A helical minibinder against chloramphenicol acetyltransferase

An aspartate set among phenylalanine-rich loops marked the binding site on this chloramphenicol acetyltransferase from Rhodobacterales. The structures and effects on binding described here came from prediction rather than measurement, and are presumably reasonable guesses.

Target sequence: MERSSVAVGRFTYGHDRMTVRQWKESANLRIGDFCSVAKGLTVFLGGGHRTDWITTFPFGHIFAEELGGTGIVGHPTTRGGVTIGSDVWIASNVTIFSGVATGDGAVIGGNATVTRDVGPFEGWAGNPARKIRDRF

Starting binder: SDFLDRISPEDMRELLREKAALREEMLAEYAENAGDPAAIRRIWRRYRRQLTALFDRYAEKAARQ

Modelled complex:
């Protein structure tokens, strides 16, 4: 059975408490340097395509418009992987779905469910997460 | 990591205060250069060097304790 790979940069902390869940095939999780990760982070890897992932969850309708968005199109090489940049602050009990990239310096609010790419220095919150600030 | 196991709570608070100050300065410069990708890349690279130096100082201090 193939296992997902996890790479974490220098001076990132708190990630030892995260839960990584693999759906179908293995995929990569990369976290950059200087990140602060609060307790309760869950990262979903695999599935290759968020449509497949959503049909496994009862949230399909909630994310239908997002499935045609940037996450899948913007990451053909990740195929269900997750990337988190450097200097990212992730608050408590965040969930990040497969195929999502979170840009450098982003801030993710507590209890957020991230189903779309997060740009650099953006602040996102909510379930599903939405951008609440362009520069945080 | 070994860094977080060894750093004192006081040093961690100080490190985070210094990081916050560097970040605020970086974001201000970022805002002045919005729309200029080359400038933003230079600002980001300098900020990363500043963070590396900051964290290295505290890591070396923690290693001596």
């Amino acid at each position: 059975m193939e296992r997902s790979s996890v790479a974490v940069g220098r001076f990132t902390y708190g990630h030892d408490r995260m839960t990584v869940r693999q759906w179908k095939e293995s995929a990569n999780l990369r976290i950059g340097d200087f990140c602060s990760v609060a307790k309760g982070l869950t990262v979903f890897l695999g599935g290759g395509h968020r449509t497949d992932w959503i049909t496994t969850f009862p949230f399909g309708h909630i994310f239908a418009e997002e499935l045609g968005g940037t996450g899948i199109v913007g990451h053909p090489t990740t195929r269900g992987g997750v990337t988190i940049g450097s200097d990212v602050w992730i608050a408590s009990n965040v969930t990040i779905f497969s195929g999502v990239a979170t840009g450098d310096g982003a801030v993710i609010g507590g209890n957020a469910t991230v189903t779309r790419d997060v740009g650099p220095f953006e602040g996102w919150a909510g379930n599903p997460a939405r951008k609440i600030r362009d520069r945080f | 990591s070994d860094f977080l196991d060894r750093i004192s709570p006081e040093d961690m608070r100080e490190l985070l205060r210094e990081k916050a100050a560097l970040r605020e300065e970086m974001l201000a410069e970022y805002a002045e250069n919005a729309g200029d990708p080359a400038a933003i890349r230079r600002i980001w690279r300098r900020y990363r060097r500043q963070l590396t130096a900051l964290f290295d100082r505290y890591a070396e201090k923690a290693a001596r304790q």

That aspartate, D87, initially met K19 and R23 of the binder's first helix and Y47 of its second. Along the same target surface lay the aromatic rings of F11, F34, F121 and F136 and the charges of R10, D33 and D104. Each candidate was built from, and compared with, the best design up to that point, called the baseline.

(1) K19→M, in the first helix, was predicted to bind far worse. The lysine had formed a salt bridge with target D87 and a hydrogen bond to the backbone of target F34. Methionine has a similar reach but no charged amine, which probably explains why the binder could no longer be placed reliably.

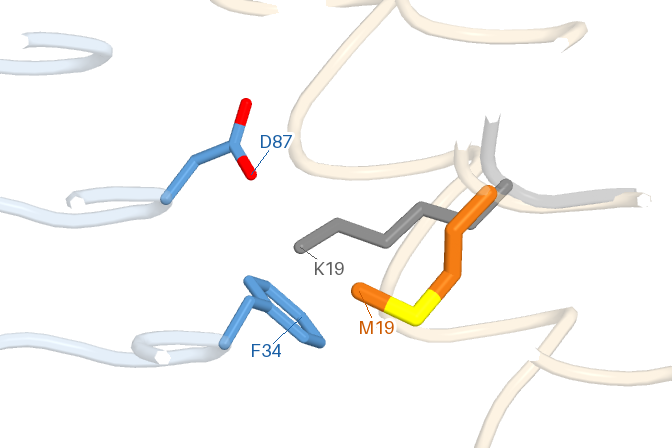
K19→M laid onto the earlier pose near target F34 and D87, with the old side chain gray, the new one orange and target residues blue. Throughout, dashed lines are the polar contacts of just the one model drawn; the description keeps to bonds found in a majority of the models.

(2) W44→A, in the second helix, underperformed badly in silico. The tryptophan had rested against target S86, D104 and F121, and without it the binding mode became uncertain. A methyl group presumably left most of that broad surface uncovered.

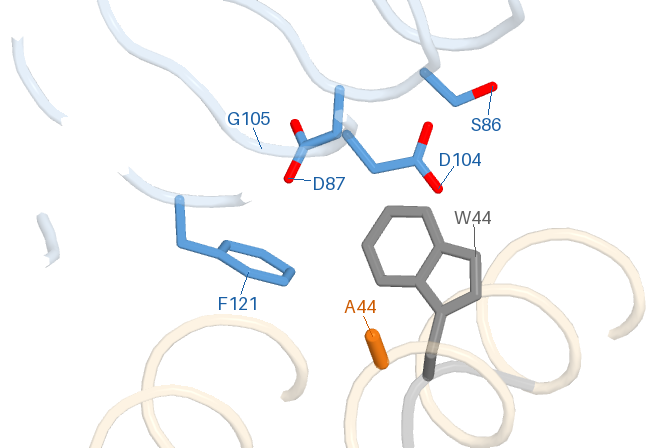
W44→A with target S86, D87, D104, G105 and F121.

(3) R48→M, one helical turn along, ranked better and became the baseline. The arginine had made a salt bridge with target D33 and a hydrogen bond to S86, whereas methionine lay against target F34. Covering an aromatic ring with a flexible nonpolar chain was apparently worth more than those polar links, which must compete with water.

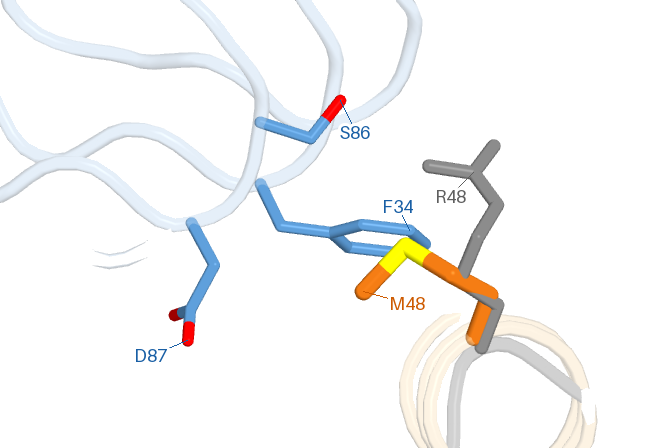
R48→M near target F34, S86 and D87, with the old binder laid onto the new pose.

(4) F55→Y, farther down the second helix, was inferior by the score and was dropped. Both rings touched target F11 and F34, so the contacts alone did not explain the difference. The added hydroxyl may have been awkward to accommodate in such nonpolar surroundings.

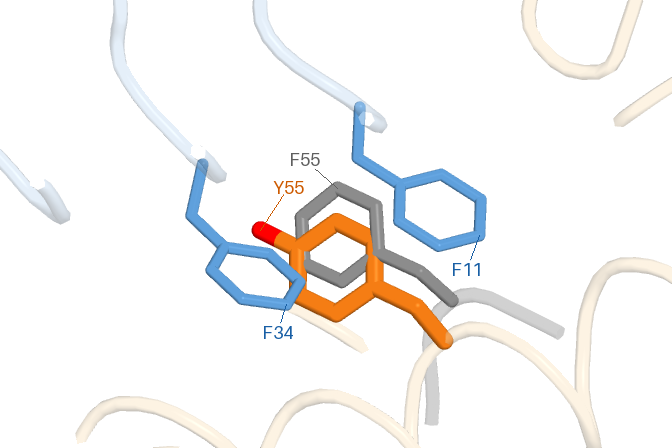
F55→Y beside target F11 and F34.

(5) M48→N was predicted to destabilize the complex severely. Where methionine had covered target F34, asparagine touched target L67. Binder W44 picked up target F63 and L67, and binder R45 paired with target E66, without making up the loss. A short, polar amide seemed a poor partner for the F34 ring.

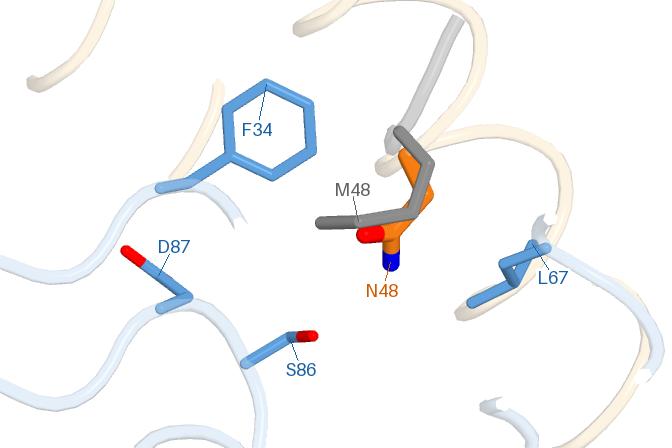
M48→N with target F34, L67, S86 and D87.

(6) Y47→P ranked far worse, leaving no dependable model of the complex. The tyrosine had both leaned on target D87 and hydrogen-bonded to it. Proline could supply no such bond and, lacking a backbone NH, may also have distorted the second helix.

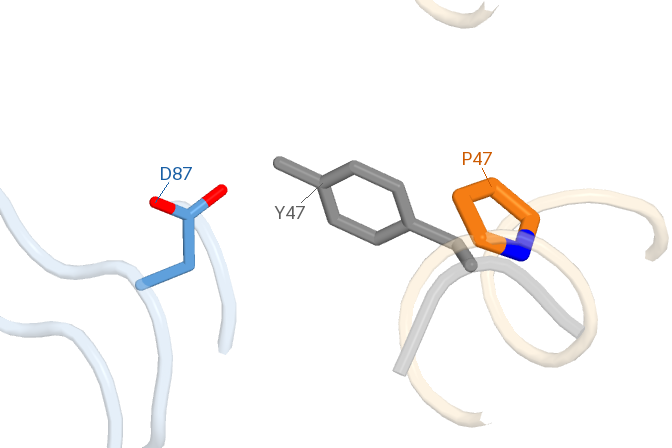
Y47→P near target D87.

(7) R23→L, in the first helix, was predicted to bind much worse, and the binder's placement became unclear. The arginine had bridged to target D87 while donating hydrogen bonds to the backbone at G105 and F136. Leucine could serve none of these acceptors, which in this pose appeared to need a long, positively charged donor.

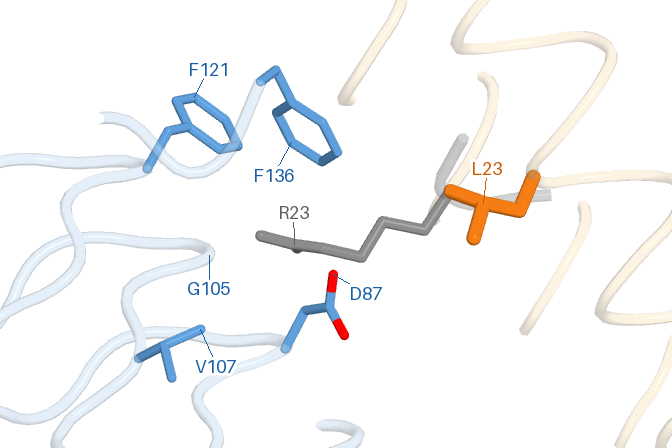
R23→L with target D87, G105, V107, F121 and F136.

(8) R41→F, early in the second helix, underperformed by a wide margin in silico. Neither side chain held a lasting contact with the target, so the interface offered no direct explanation.

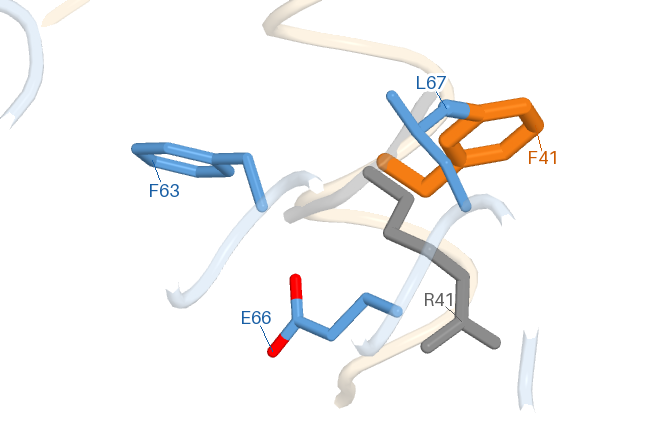
R41→F with target F63, E66 and L67.

(9) R23→Y/A34→D/Y47→F was far inferior by the score and gave no trustworthy binding mode. Two of the swaps removed partners of target D87, the arginine's charge and the tyrosine's hydroxyl. The third altered a binder loop residue that had stayed clear of the target. The lost polar links were a plausible cause, though no single swap could be blamed.

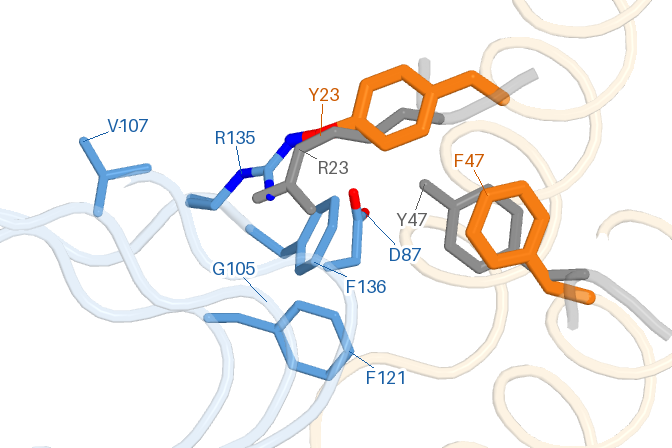
R23→Y and Y47→F with target D87, G105, V107, F121, R135 and F136.

(10) F55→I was predicted to destabilize the complex greatly. The phenylalanine had spanned target F11 and F34, but with isoleucine the model found no convincing placement. Together with the tyrosine result, this suggested a need for a flat, unsubstituted ring, with hydrophobicity alone being insufficient.

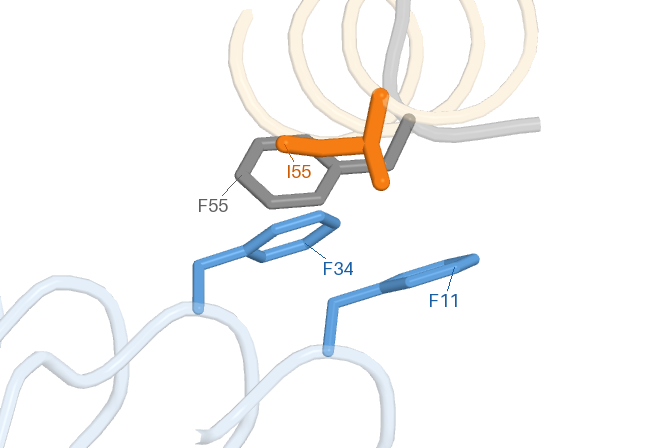
F55→I beside target F11 and F34.

(11) Y47→R ranked much worse, with the docking left in doubt. Arginine could in principle have paired with target D87, but it gave up the ring that had lain against that residue. It may also have crowded more positive charge beside binder K19 and R23.

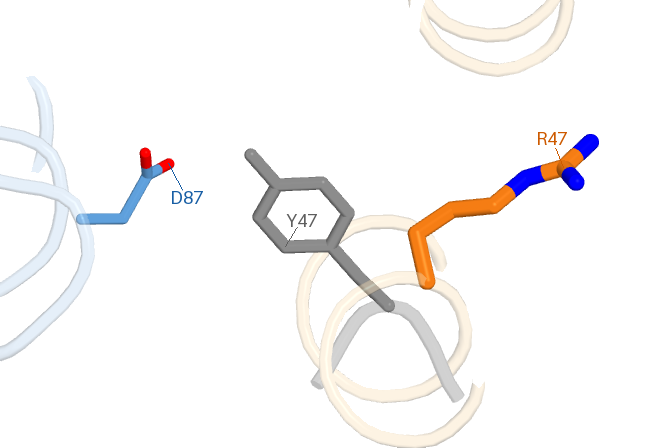
Y47→R near target D87.

(12) Y47→D was predicted to bind far worse. The aspartate made no stable contact, and the binder shifted. Binder W44 now hydrogen-bonded to target D87 and binder I40 reached target F136, while K19 and R23 lost their bridges to D87 and binder M12 left target Y13. Like charges may have repelled, but the results with proline and arginine also pointed to the loss of the tyrosine itself.

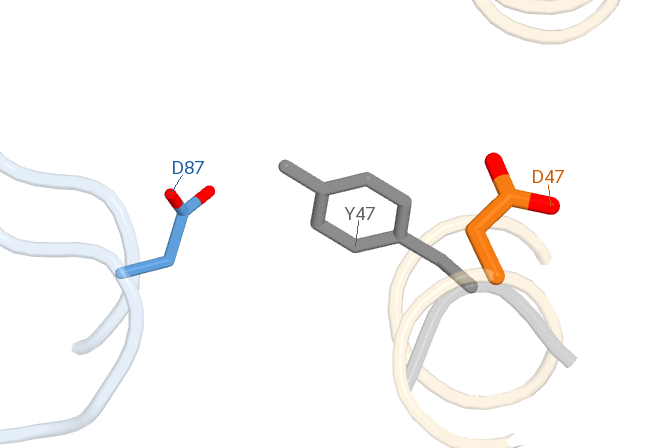
Y47→D near target D87.

(13) W44→Y underperformed heavily in silico. Tyrosine kept the contact with target F121 but traded S86 and D104 for F59 and F63. Among other rearrangements, binder Y30 came away from F121, which binder R23 now touched. As with alanine, the smaller side chain seemed unable to fill the space that suited the two-ring indole.

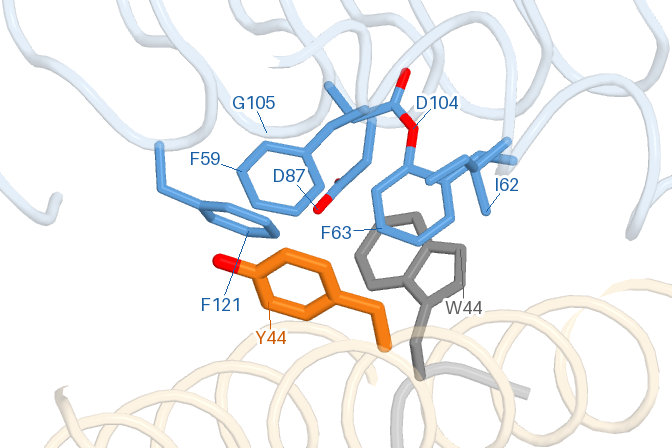
W44→Y with target F59, I62, F63, D87, D104, G105 and F121.

(14) Y30→M, late in the first helix, was superior by the score and was carried forward alongside M48. The tyrosine had touched target F121 and R135. Methionine kept F121 and exchanged R135 for F136, which binder I40 also reached. The pliable chain probably allowed a closer nonpolar fit around the two target rings.

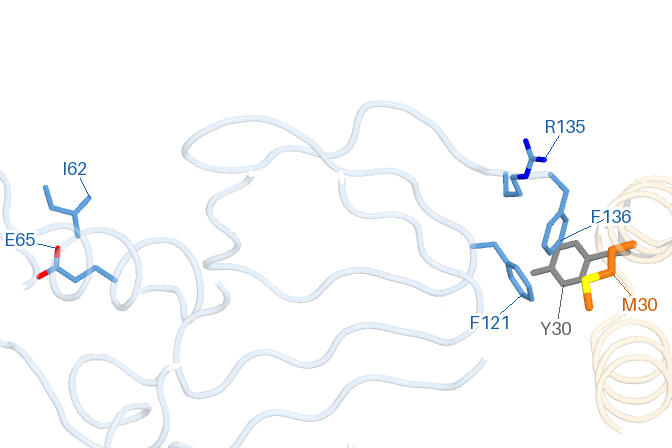
Y30→M with target I62, E65, F121, R135 and F136.

(15) D36→N/R45→E/D56→E was predicted to stabilize the complex, and all three swaps entered the baseline. Binder positions 36, in the loop, and 45, in the second helix, had no persistent target contact before or after, while the longer E56 preserved the salt bridge to target R10. The binder nevertheless moved. Its M26 gained target F136, its I40 gained F121, and its R41 formed a salt bridge with D104. In exchange, K19 and R23 gave up their bridges to target D87, and M12 left target Y13. The improvement may have come from this new seating, but it could not be assigned to one swap.

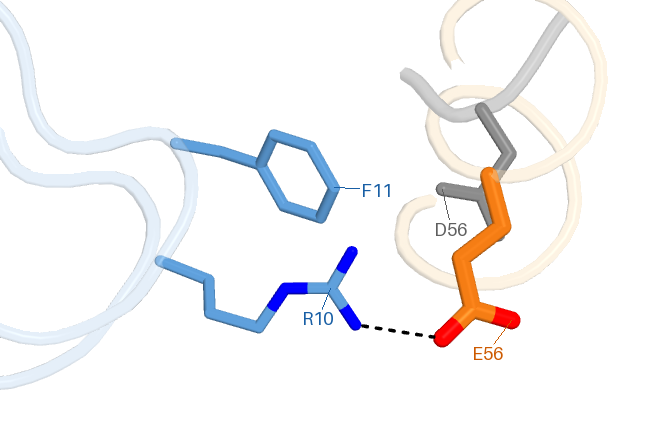
D56→E with target R10 and F11.

(16) L4→K/R41→Y/E56→I ranked far worse. Two salt bridges disappeared: binder Y41 touched target E66 in place of D104 and F121, and I56 only grazed target F11 instead of pairing with R10. Near the binder's N-terminus, K4 met target Y13. The pose shifted, restoring the K19 bridge to target D87 but breaking the W44 hydrogen bond to it, along with the contacts of M26 with F136 and I40 with F121. These losses likely outweighed the gains, though the swaps could not be judged separately.

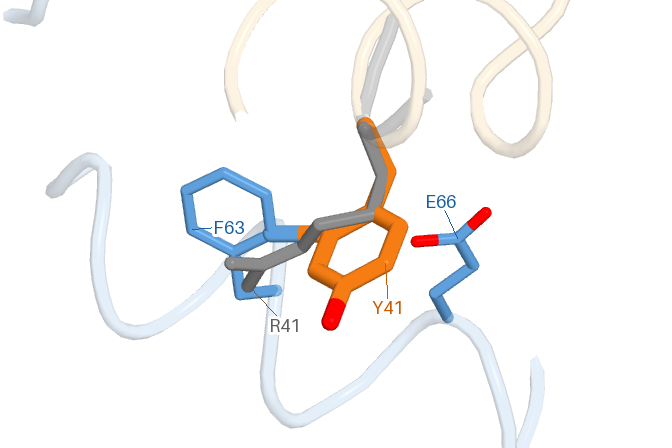
R41→Y near target F63 and E66, with the old binder laid onto the new pose.

(17) L4→I/I40→V/R41→K was predicted to bind worse, conservative though each swap was. Binder I4 gained target Y13, but the shorter V40 no longer reached target F121 or F136, and K41 kept neither the D104 bridge nor the F121 contact. Binder K19 returned to target D87, while W44 lost its hydrogen bond there and, like M26, parted from F136. Reach and shape at positions 40 and 41 may have mattered, although neither swap was tested alone.

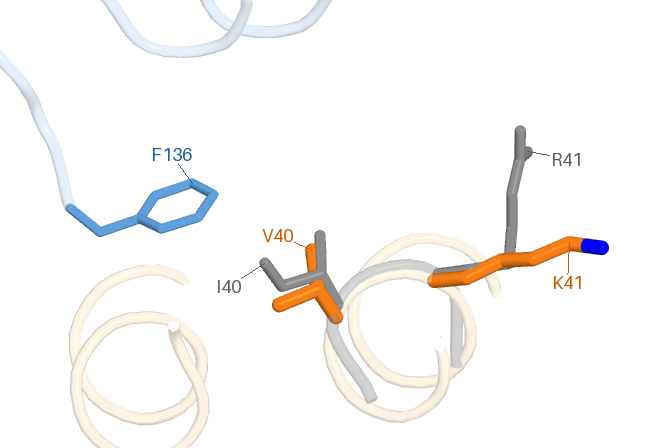
R41→K and I40→V near target F136, with the old binder laid onto the new pose.

(18) M30→F/R41→H/Y47→N was markedly inferior by the score. Binder F30 touched target F121 as well as F136, but H41 lost hold of D104 and F121. N47 only brushed target D87, as the tyrosine had done in this baseline. The binder shifted, K19 regained D87, M26 left F136, and I40 left both rings. Disruption of that nonpolar cluster was a possible cause, with the share of each swap unresolved.

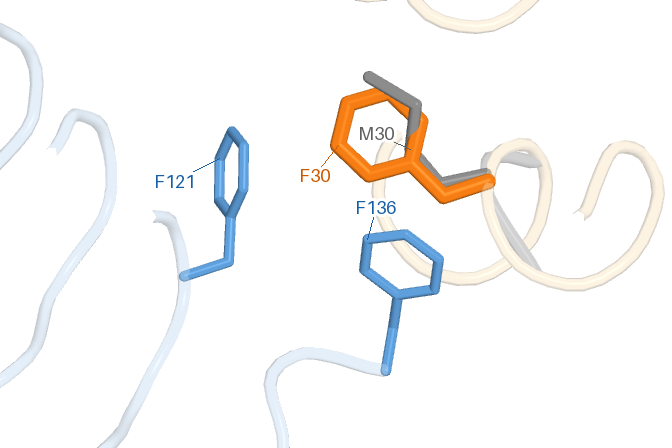
M30→F near target F121 and F136, with the old binder laid onto the new pose.

The best design overall was candidate 15, carrying Y30→M/D36→N/R45→E/R48→M/D56→E. It ranked far better than the starting binder, and its interface was predicted with confidence.

Final binder: SDFLDRISPEDMRELLREKAALREEMLAEMAENAGNPAAIRRIWERYMRQLTALFERYAEKAARQ

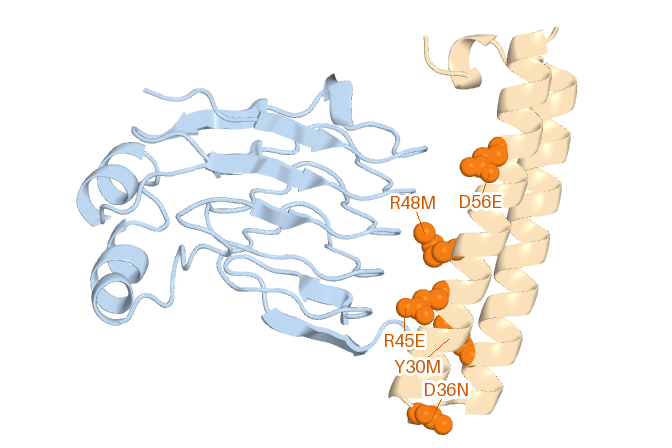
The final complex, with the target pale blue, the binder pale orange and the side chains that differ from the start as orange spheres.

The predictions favored a binder that covered the target's phenylalanines with well-fitted nonpolar side chains. Binder F3, M48, L51 and F55 covered target F11 and F34, with a flexible hydrophobe preferred at 48 and phenylalanine at 55. Binder M26, L27, M30 and I40 gathered around target F136, with I40 also reaching F121. At the center, tryptophan at 44 spanned target S86, D87, D104, F121 and F136 and hydrogen-bonded to D87. Two salt bridges completed the interface, from binder R41 to target D104 and from an acidic residue at 56 to target R10.

The models disfavored a smaller residue at binder position 44, a short polar one at 48, and tyrosine or isoleucine at 55. Every candidate that replaced R41 also fared worse, though usually with other swaps present. Binder K19, R23 and Y47 tolerated none of the replacements tried while they engaged target D87. They contributed little direct contact in the final pose, but no candidate showed that they could safely be removed.